Shaping a nanobody against a putative bacterial methyltransferase

The most distinctive residue of this site had no side chain at all: a loop glycine, its backbone lying open among several glutamates. It belonged to a putative methylated DNA-protein cysteine methyltransferase from bacteria.

The target sequence was: MPKSSAFIQIKQGVLEITSQIPVGRITTYNAIGEHLNVMARHVAYILATLNFEEQQKFPWYRVVADQGIITVGKLNSRYLAQIQHLKQEGIELAAKNHVENFNELFCSPVQLVSWNHSTKHYLDDLDDLDS

The starting nanobody was: DVQLQESGGGLVQAGGSLRLSCAASGSVSLSDLAGWWRQAPGKEREFVARILNSKSTRLADSVKGRFTISIDSAENTLALQMNRLKPEDTAVYYCFANDGGDYWGQGTQVTVSS

A model of the two together, with the target as the first chain:
Amino acid sequence: MPKSSAFIQIKQGVLEITSQIPVGRITTYNAIGEHLNVMARHVAYILATLNFEEQQKFPWYRVVADQGIITVGKLNSRYLAQIQHLKQEGIELAAKNHVENFNELFCSPVQLVSWNHSTKHYLDDLDDLDS
Amino acid sequence: DVQLQESGGGLVQAGGSLRLSCAASGSVSLSDLAGWWRQAPGKEREFVARILNSKSTRLADSVKGRFTISIDSAENTLALQMNRLKPEDTAVYYCFANDGGDYWGQGTQVTVSS
């Protein structure tokens, strides 16, 4: 296992919070970043660079930008995949890539952590992430 | 104990109707986020419908115009009215609710014969 790597500890924190977002709910890169005392862009980078196995295990698509914005990158197939995943959970965009009902769907990381100890099994089932 | 219990599944002819019900017990509230997912044999579980704050509904494209979701606050039950059923609607239907955590029912089988 790698030791003392700040990136690995930050990644584990991001994935722990992300795994606790309920079906049909969302949070933001900035909210996670404030909770972990890291920049929102670092949270976005971590979630954007998940490998295929991690993408299948973690609901990365439930994390969006502030105000419910789903950022668009040219040639970014993850944007289309994110929208499709959200739609499959009954979450639609209103206009200009804004999540409809954002304020009602939003969950803060503090709420997520306090609500759900059952995600412990989900995290325990992960392969070692030291690679 | 079971916190969400589905009922109303069964066998129905194509073109027919069924009404699924989901009773929430204990401290589980249906008033925040509640809905229905389904899983056909050999397929991944897919979204069917949800209701947000007992008001805002969303349905999957494949069931729009045929299915309706509603909450009965007095009975603390979630319902899914399914009209003009097709063989493609055959699946196990799962109730879910989010009231500070995820709650899922056991599922009820719906089989639509041609």

All structures were computed models, and effects on binding were predicted from them rather than measured. Numbering ran sequentially along each chain, with no antibody scheme.

That glycine, G90, sat in the target's K87 to E92 stretch, which met the binder's framework residues W37, F47 and D61 and its CDR2 residues R50 and R58. CDR2 also reached target N101, E104 and L105, while CDR1 and CDR3 lay against the target's P22 to R25 loop.

The first variant was L33W/N98Y. In CDR1, L33 had rested on target G24 and R25; in CDR3, N98 had contacted target P22 and hydrogen-bonded to R25. Predicted affinity fell. No reliable binding geometry emerged, perhaps because two aromatic rings crowded the same short loop.

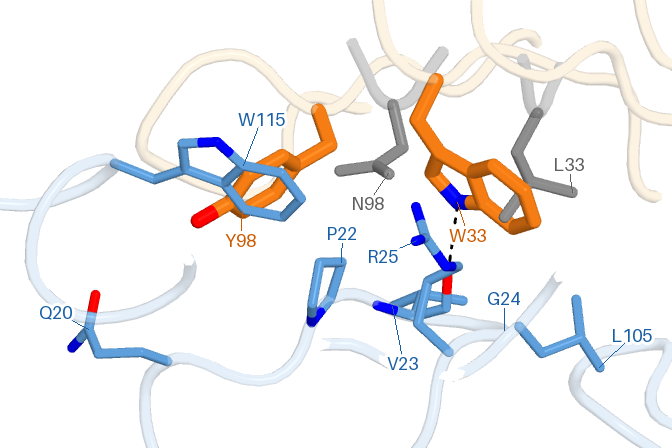
L33W/N98Y beside target P22, G24 and R25, with old side chains gray, new ones orange and target residues blue. Each close-up shows one of several predicted models, with close polar atoms joined by dashes; a bond that most other predictions lack is treated as absent in the text.

S56D/G100F changed two peripheral residues: S56 in CDR2 had grazed target N101, and G100 in CDR3 had grazed target W115. The predicted effect was strongly negative, and the nanobody could not be placed with confidence. Either a new acid near an acidic surface or the loss of a flexible glycine could have been responsible.

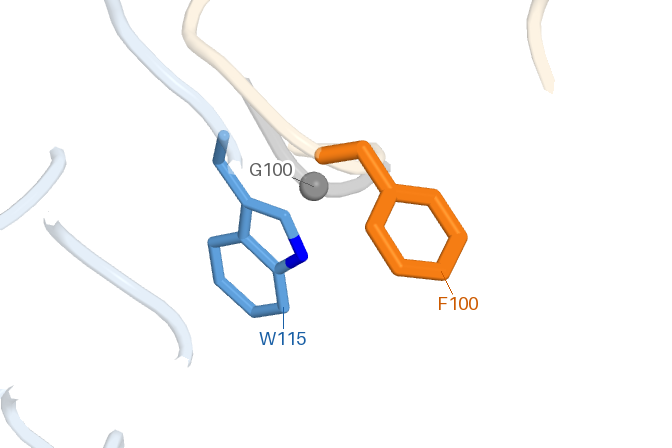
G100F near target W115, overlaid on the earlier design's pose.

R58D/G100F paired the same CDR3 swap with a charge reversal at R58, which had lain on target G90 and E92 and formed a salt bridge with target E100. This was predicted to diminish binding greatly. The pose was uncertain, but aspartate would plausibly be repelled by those glutamates, and the phenylalanine remained a suspect.

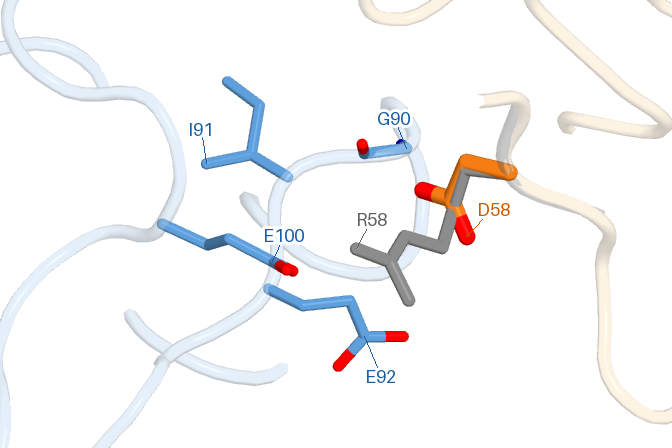
R58D near target G90, E92 and E100, overlaid on the earlier design's pose.

L33H/R58E replaced the leucine on target G24 and R25 and the arginine bridged to target E100. The pair was predicted to be deleterious and gave no dependable complex. It may have suffered both from weaker nonpolar packing and from setting acid against acid.

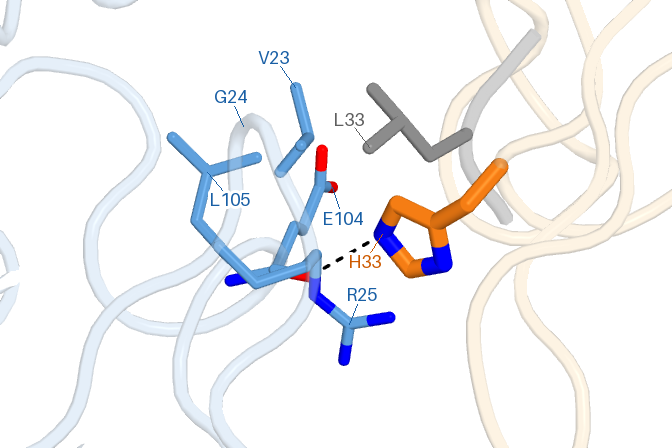
L33H beside target G24 and R25.

In L33G/D102W, the same leucine was changed along with CDR3's D102, which had touched target P22 and hydrogen-bonded to the backbone of V23. Predicted affinity fell steeply, and the binding mode was left unresolved. A gap at one point along that target loop and excess bulk at another would be a reasonable explanation.

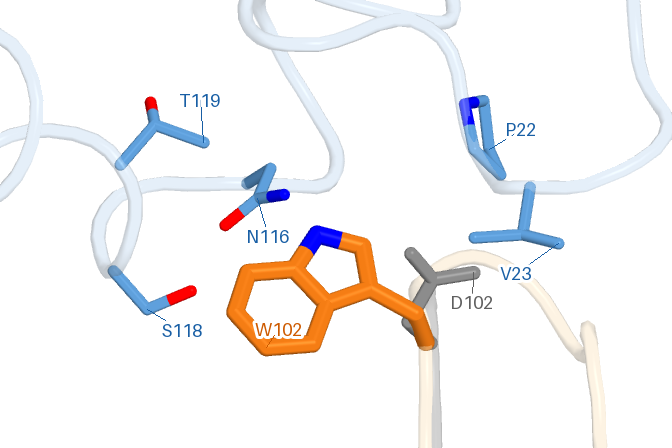
D102W near target P22 and V23, overlaid on the earlier design's pose.

S56T/N98D altered the serine that brushed target N101 and the asparagine bonded to target R25. The predicted effect was negative. Aspartate might seem a natural partner for arginine, but it lacks the amide's hydrogen-bond donor and costs more to bury. Without a trustworthy pose, the cause stayed open.

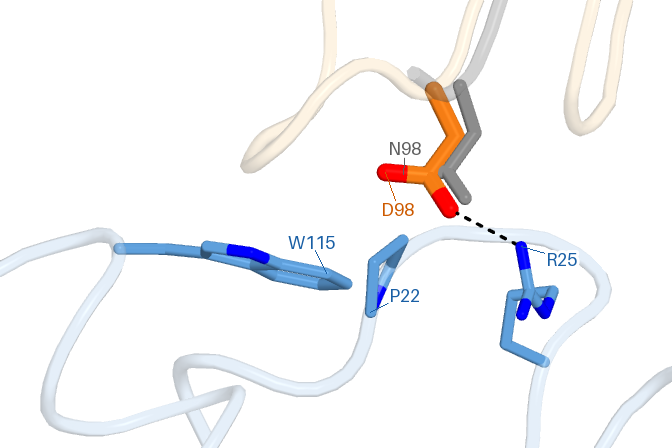
N98D beside target P22 and R25.

R58Y/D102G, still made on the starting design, exchanged the arginine paired with target E100 and the aspartate lying against target P22 and V23. Predicted affinity rose sharply, and this became the current lead. The nanobody shifted, Y58 lay across target G90, I91 and E92, and G102 made no lasting contact. Binder S56 gained a hydrogen bond to target N101, while W37 left target V23, F47 left target E89, and N98 lost its bond to target R25. A flat ring probably suited the open glycine loop, although removing the aspartate may equally have let the binder settle.

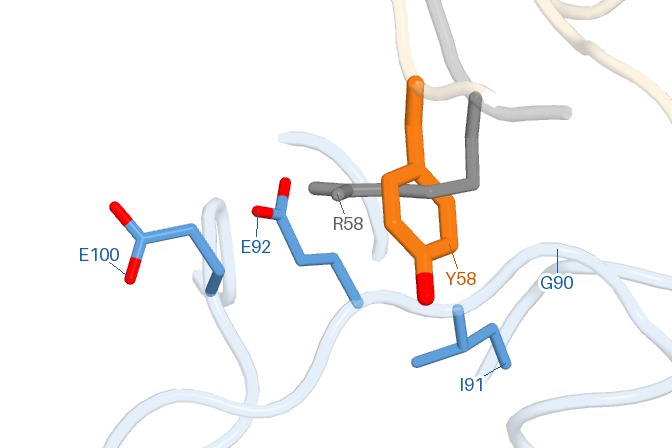
R58Y beside target G90, I91, E92 and E100.

On that background came L52I/G100R. L52 in CDR2 had nestled against target N101, E104 and L105, and G100 had skimmed target P22 and W115. The swaps were predicted to be highly deleterious. I52 kept only L105, and R100 leaned on W115. The framework regained target V23 and E89 and added a backbone hydrogen bond to Q88, but CDR2 lost its packing from R50 to target G90 and from Y58 to target I91, along with the S56 bond. The gains apparently could not offset a loosened CDR2.

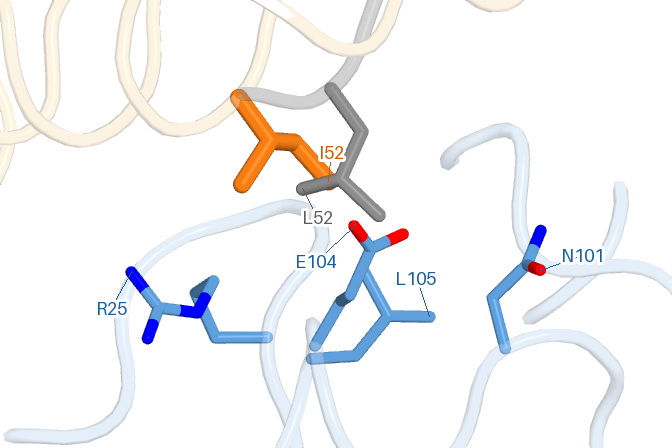
L52I beside target N101, E104 and L105.

K55G/G101R changed a CDR2 and a CDR3 residue, neither in persistent contact with the target. It was predicted to boost binding and became the current lead. The new residues made no steady contact either, but binder S54 now hydrogen-bonded to target E104 through both backbone and side chain. Glycine may have let CDR2 turn toward the glutamate, though the two swaps were not separated.

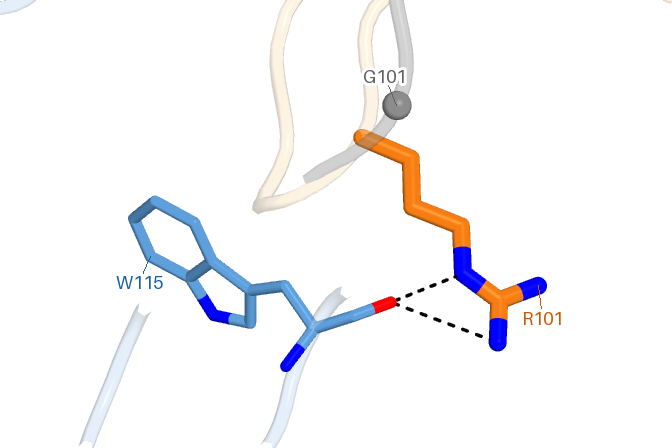
G101R near target W115.

L52M/G100Y revisited the leucine on target N101, E104 and L105 and the glycine near target P22 and W115. Predicted affinity fell a long way, with no convincing placement of the binder. Methionine may have fitted the leucine's niche poorly, or CDR3 may have needed its glycine.

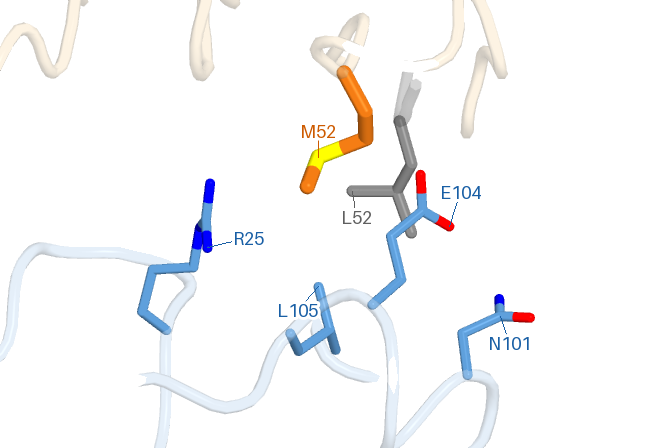
L52M beside target N101, E104 and L105.

Y58R/R101G restored two starting residues. Y58 had covered target G90 through E92, while R101 had no regular partner. The predicted effect was negative. R58 recovered the salt bridge to target E100 but missed I91, and G101 brushed target W115. Binder R50 abandoned target G90 for N101, and W37 lost a hydrogen bond to the target's Q88 backbone as the framework returned to V23 and E89. The salt bridge seemed less valuable than a close fit around G90.

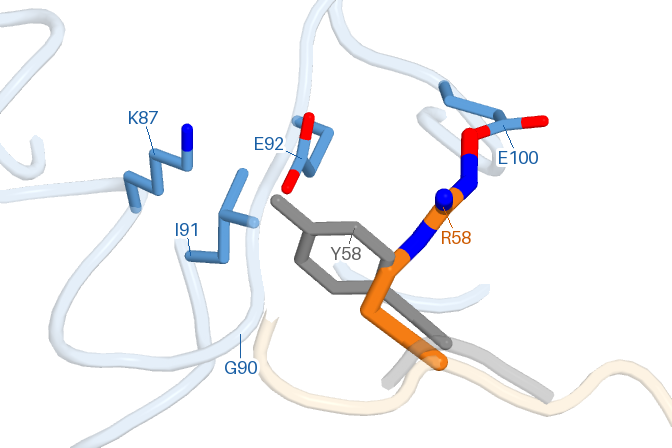
Y58R beside target G90, I91, E92 and E100.

L33M/R101F replaced a leucine then resting on target G24 alone and an arginine with no stable contact. It was predicted to diminish binding severely, and the complex was poorly defined. Leucine's branched shape may have mattered, or phenylalanine may have been ill suited to the interface edge.

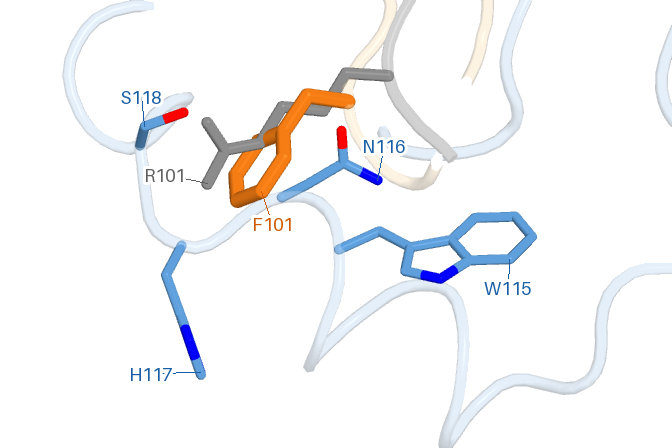
R101F near target W115, N116 and H117.

Next was N53H/G102S. N53 in CDR2 had only brushed target E104, and G102 had no consistent contact. The pair was predicted to be beneficial and was carried forward as the current lead. H53 still just reached E104 and S102 grazed target P22, but binder N98 gained backbone and side-chain hydrogen bonds to target R25. The benefit therefore looked indirect, possibly a better-seated CDR3.

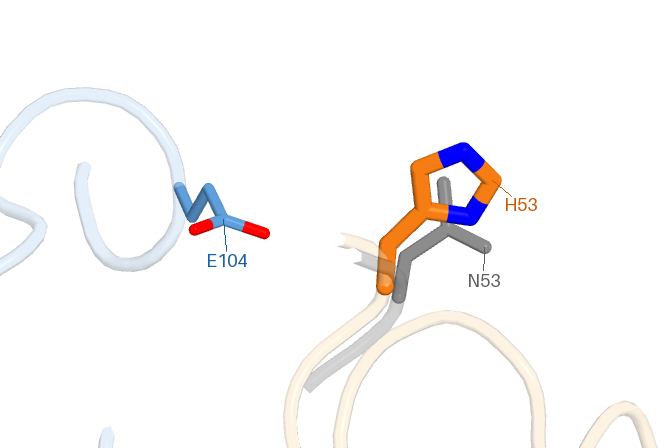
N53H near target E104.

Y58M/R101T exchanged the ring over target G90, I91 and E92 and an arginine that by then skimmed target W115. The result was predicted to be about neutral, so the current lead stayed. Both new residues kept their predecessors' contacts, suggesting that position 58 needed an uncharged packing surface more than aromaticity itself.

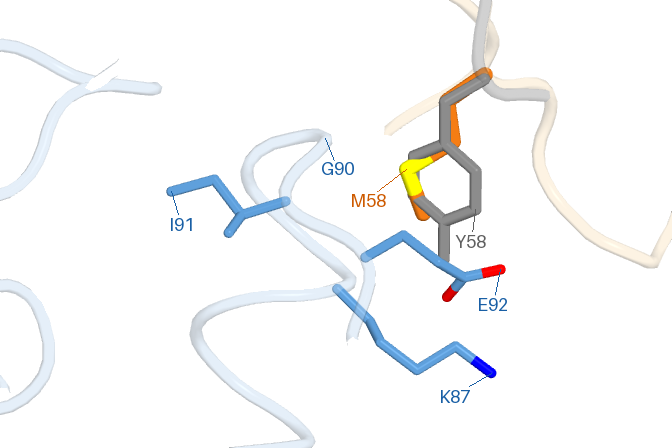
Y58M beside target G90, I91 and E92.

R50S/Y58W changed two residues on the target's glycine loop, where R50 had pressed against G90 and hydrogen-bonded to its backbone, and Y58 had spanned G90 to E92. Predicted affinity fell heavily, and no pose could be trusted. Serine was probably too short to make the arginine's bond, and tryptophan may have been too broad.

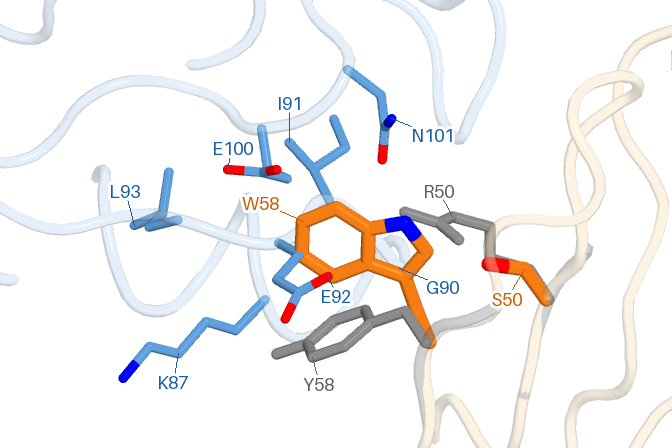
R50S/Y58W near target G90, I91 and E92, overlaid on the earlier design's pose.

H53N/S102D put starting residues back at two positions lightly touching target E104 and P22, respectively. This was predicted to diminish binding. N53 still grazed E104 and D102 sat more fully on P22, yet binder N98 lost its backbone bond to target R25 and R50 stopped packing against target G90. That fitted a preference for a small, uncharged residue at 102, though the histidine could also have contributed.

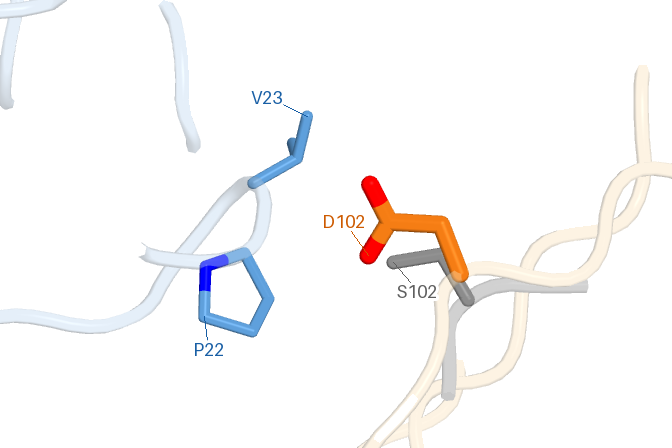
S102D beside target P22 and V23.

R50Y/F96R replaced the arginine bonded to target G90 and the CDR3 phenylalanine lying on target V23. The predicted effect was strongly negative, with no clear binding arrangement. Tyrosine probably could not reproduce the arginine's bond, and a charge would be a poor neighbor for valine.

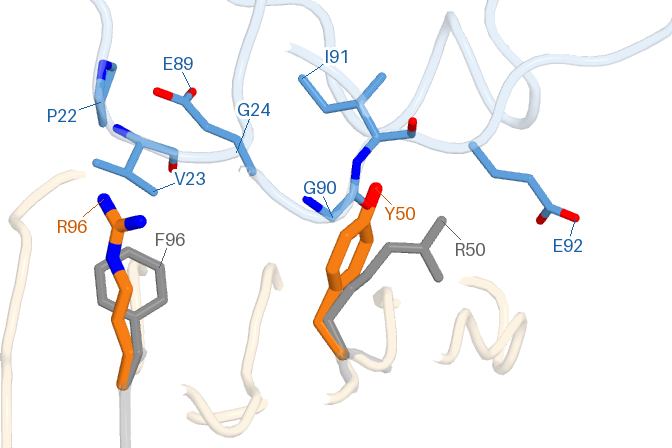
R50Y/F96R near target V23 and G90, overlaid on the earlier design's pose.

L52Y/Y58W enlarged the leucine against target N101, E104 and L105 and the tyrosine over target G90 to E92. These swaps were predicted to be severely deleterious. The binder's position was again uncertain, and crowding along CDR2 seemed a likely cause.

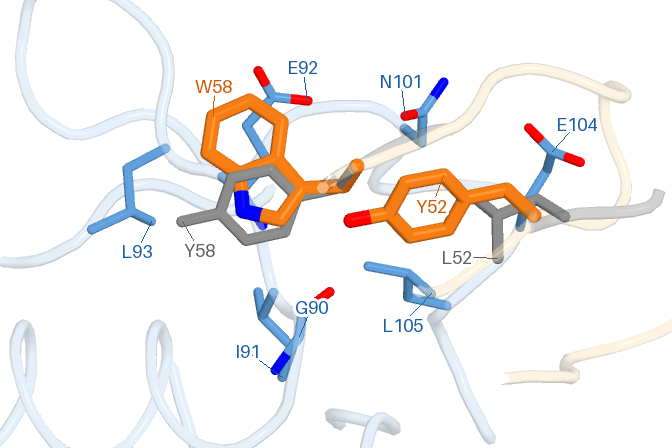
L52Y/Y58W near target G90, E92, N101 and L105, overlaid on the earlier design's pose.

The best design overall carried N53H/K55G/R58Y/G101R/D102S, with a confidently modelled interface and predicted binding far above that of the start. Its sequence was: DVQLQESGGGLVQAGGSLRLSCAASGSVSLSDLAGWWRQAPGKEREFVARILHSGSTYLADSVKGRFTISIDSAENTLALQMNRLKPEDTAVYYCFANDGRSYWGQGTQVTVSS

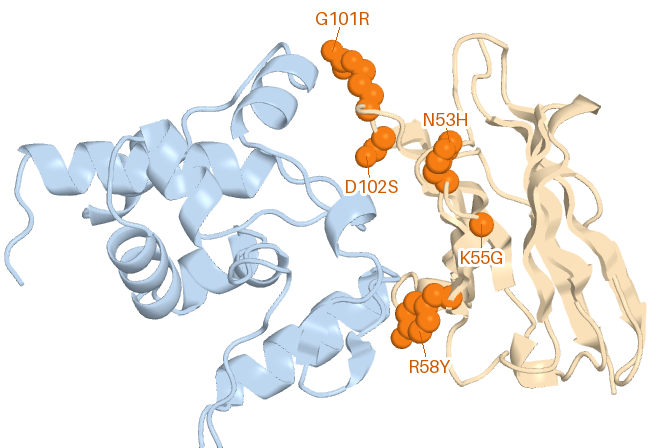
The whole final complex, with the target pale blue, the binder pale orange and side chains that differ from the start as orange spheres.

The predictions favored a binder that fitted closely around target G90, with R50 bonding to its backbone and an uncharged tyrosine or methionine at 58 covering G90 to E92. Framework aromatics completed that patch, W37 on target Q88 and E89 and F47 on Q88 and G90. Against target N101, E104 and L105, they favored leucine at 52, supported by hydrogen bonds from S54 and S56. On the target's P22 to R25 loop, they favored nonpolar L33 and F96, with N98 bonding to R25. At the binder's margins, the preferred designs had glycine at 55 and 100 and a small, uncharged residue at 102, while arginine and threonine both appeared acceptable at 101.

The predictions argued against acids or tryptophan at binder position 58, bulky residues at 100, aspartate or tryptophan at 102, and the replacements tried for L33, R50, L52, F96 and N98, even the conservative ones. Because the swaps came in pairs, each of these preferences remained an inference. Overall, the models favored close packing and well-placed hydrogen bonds over salt bridges or sheer bulk.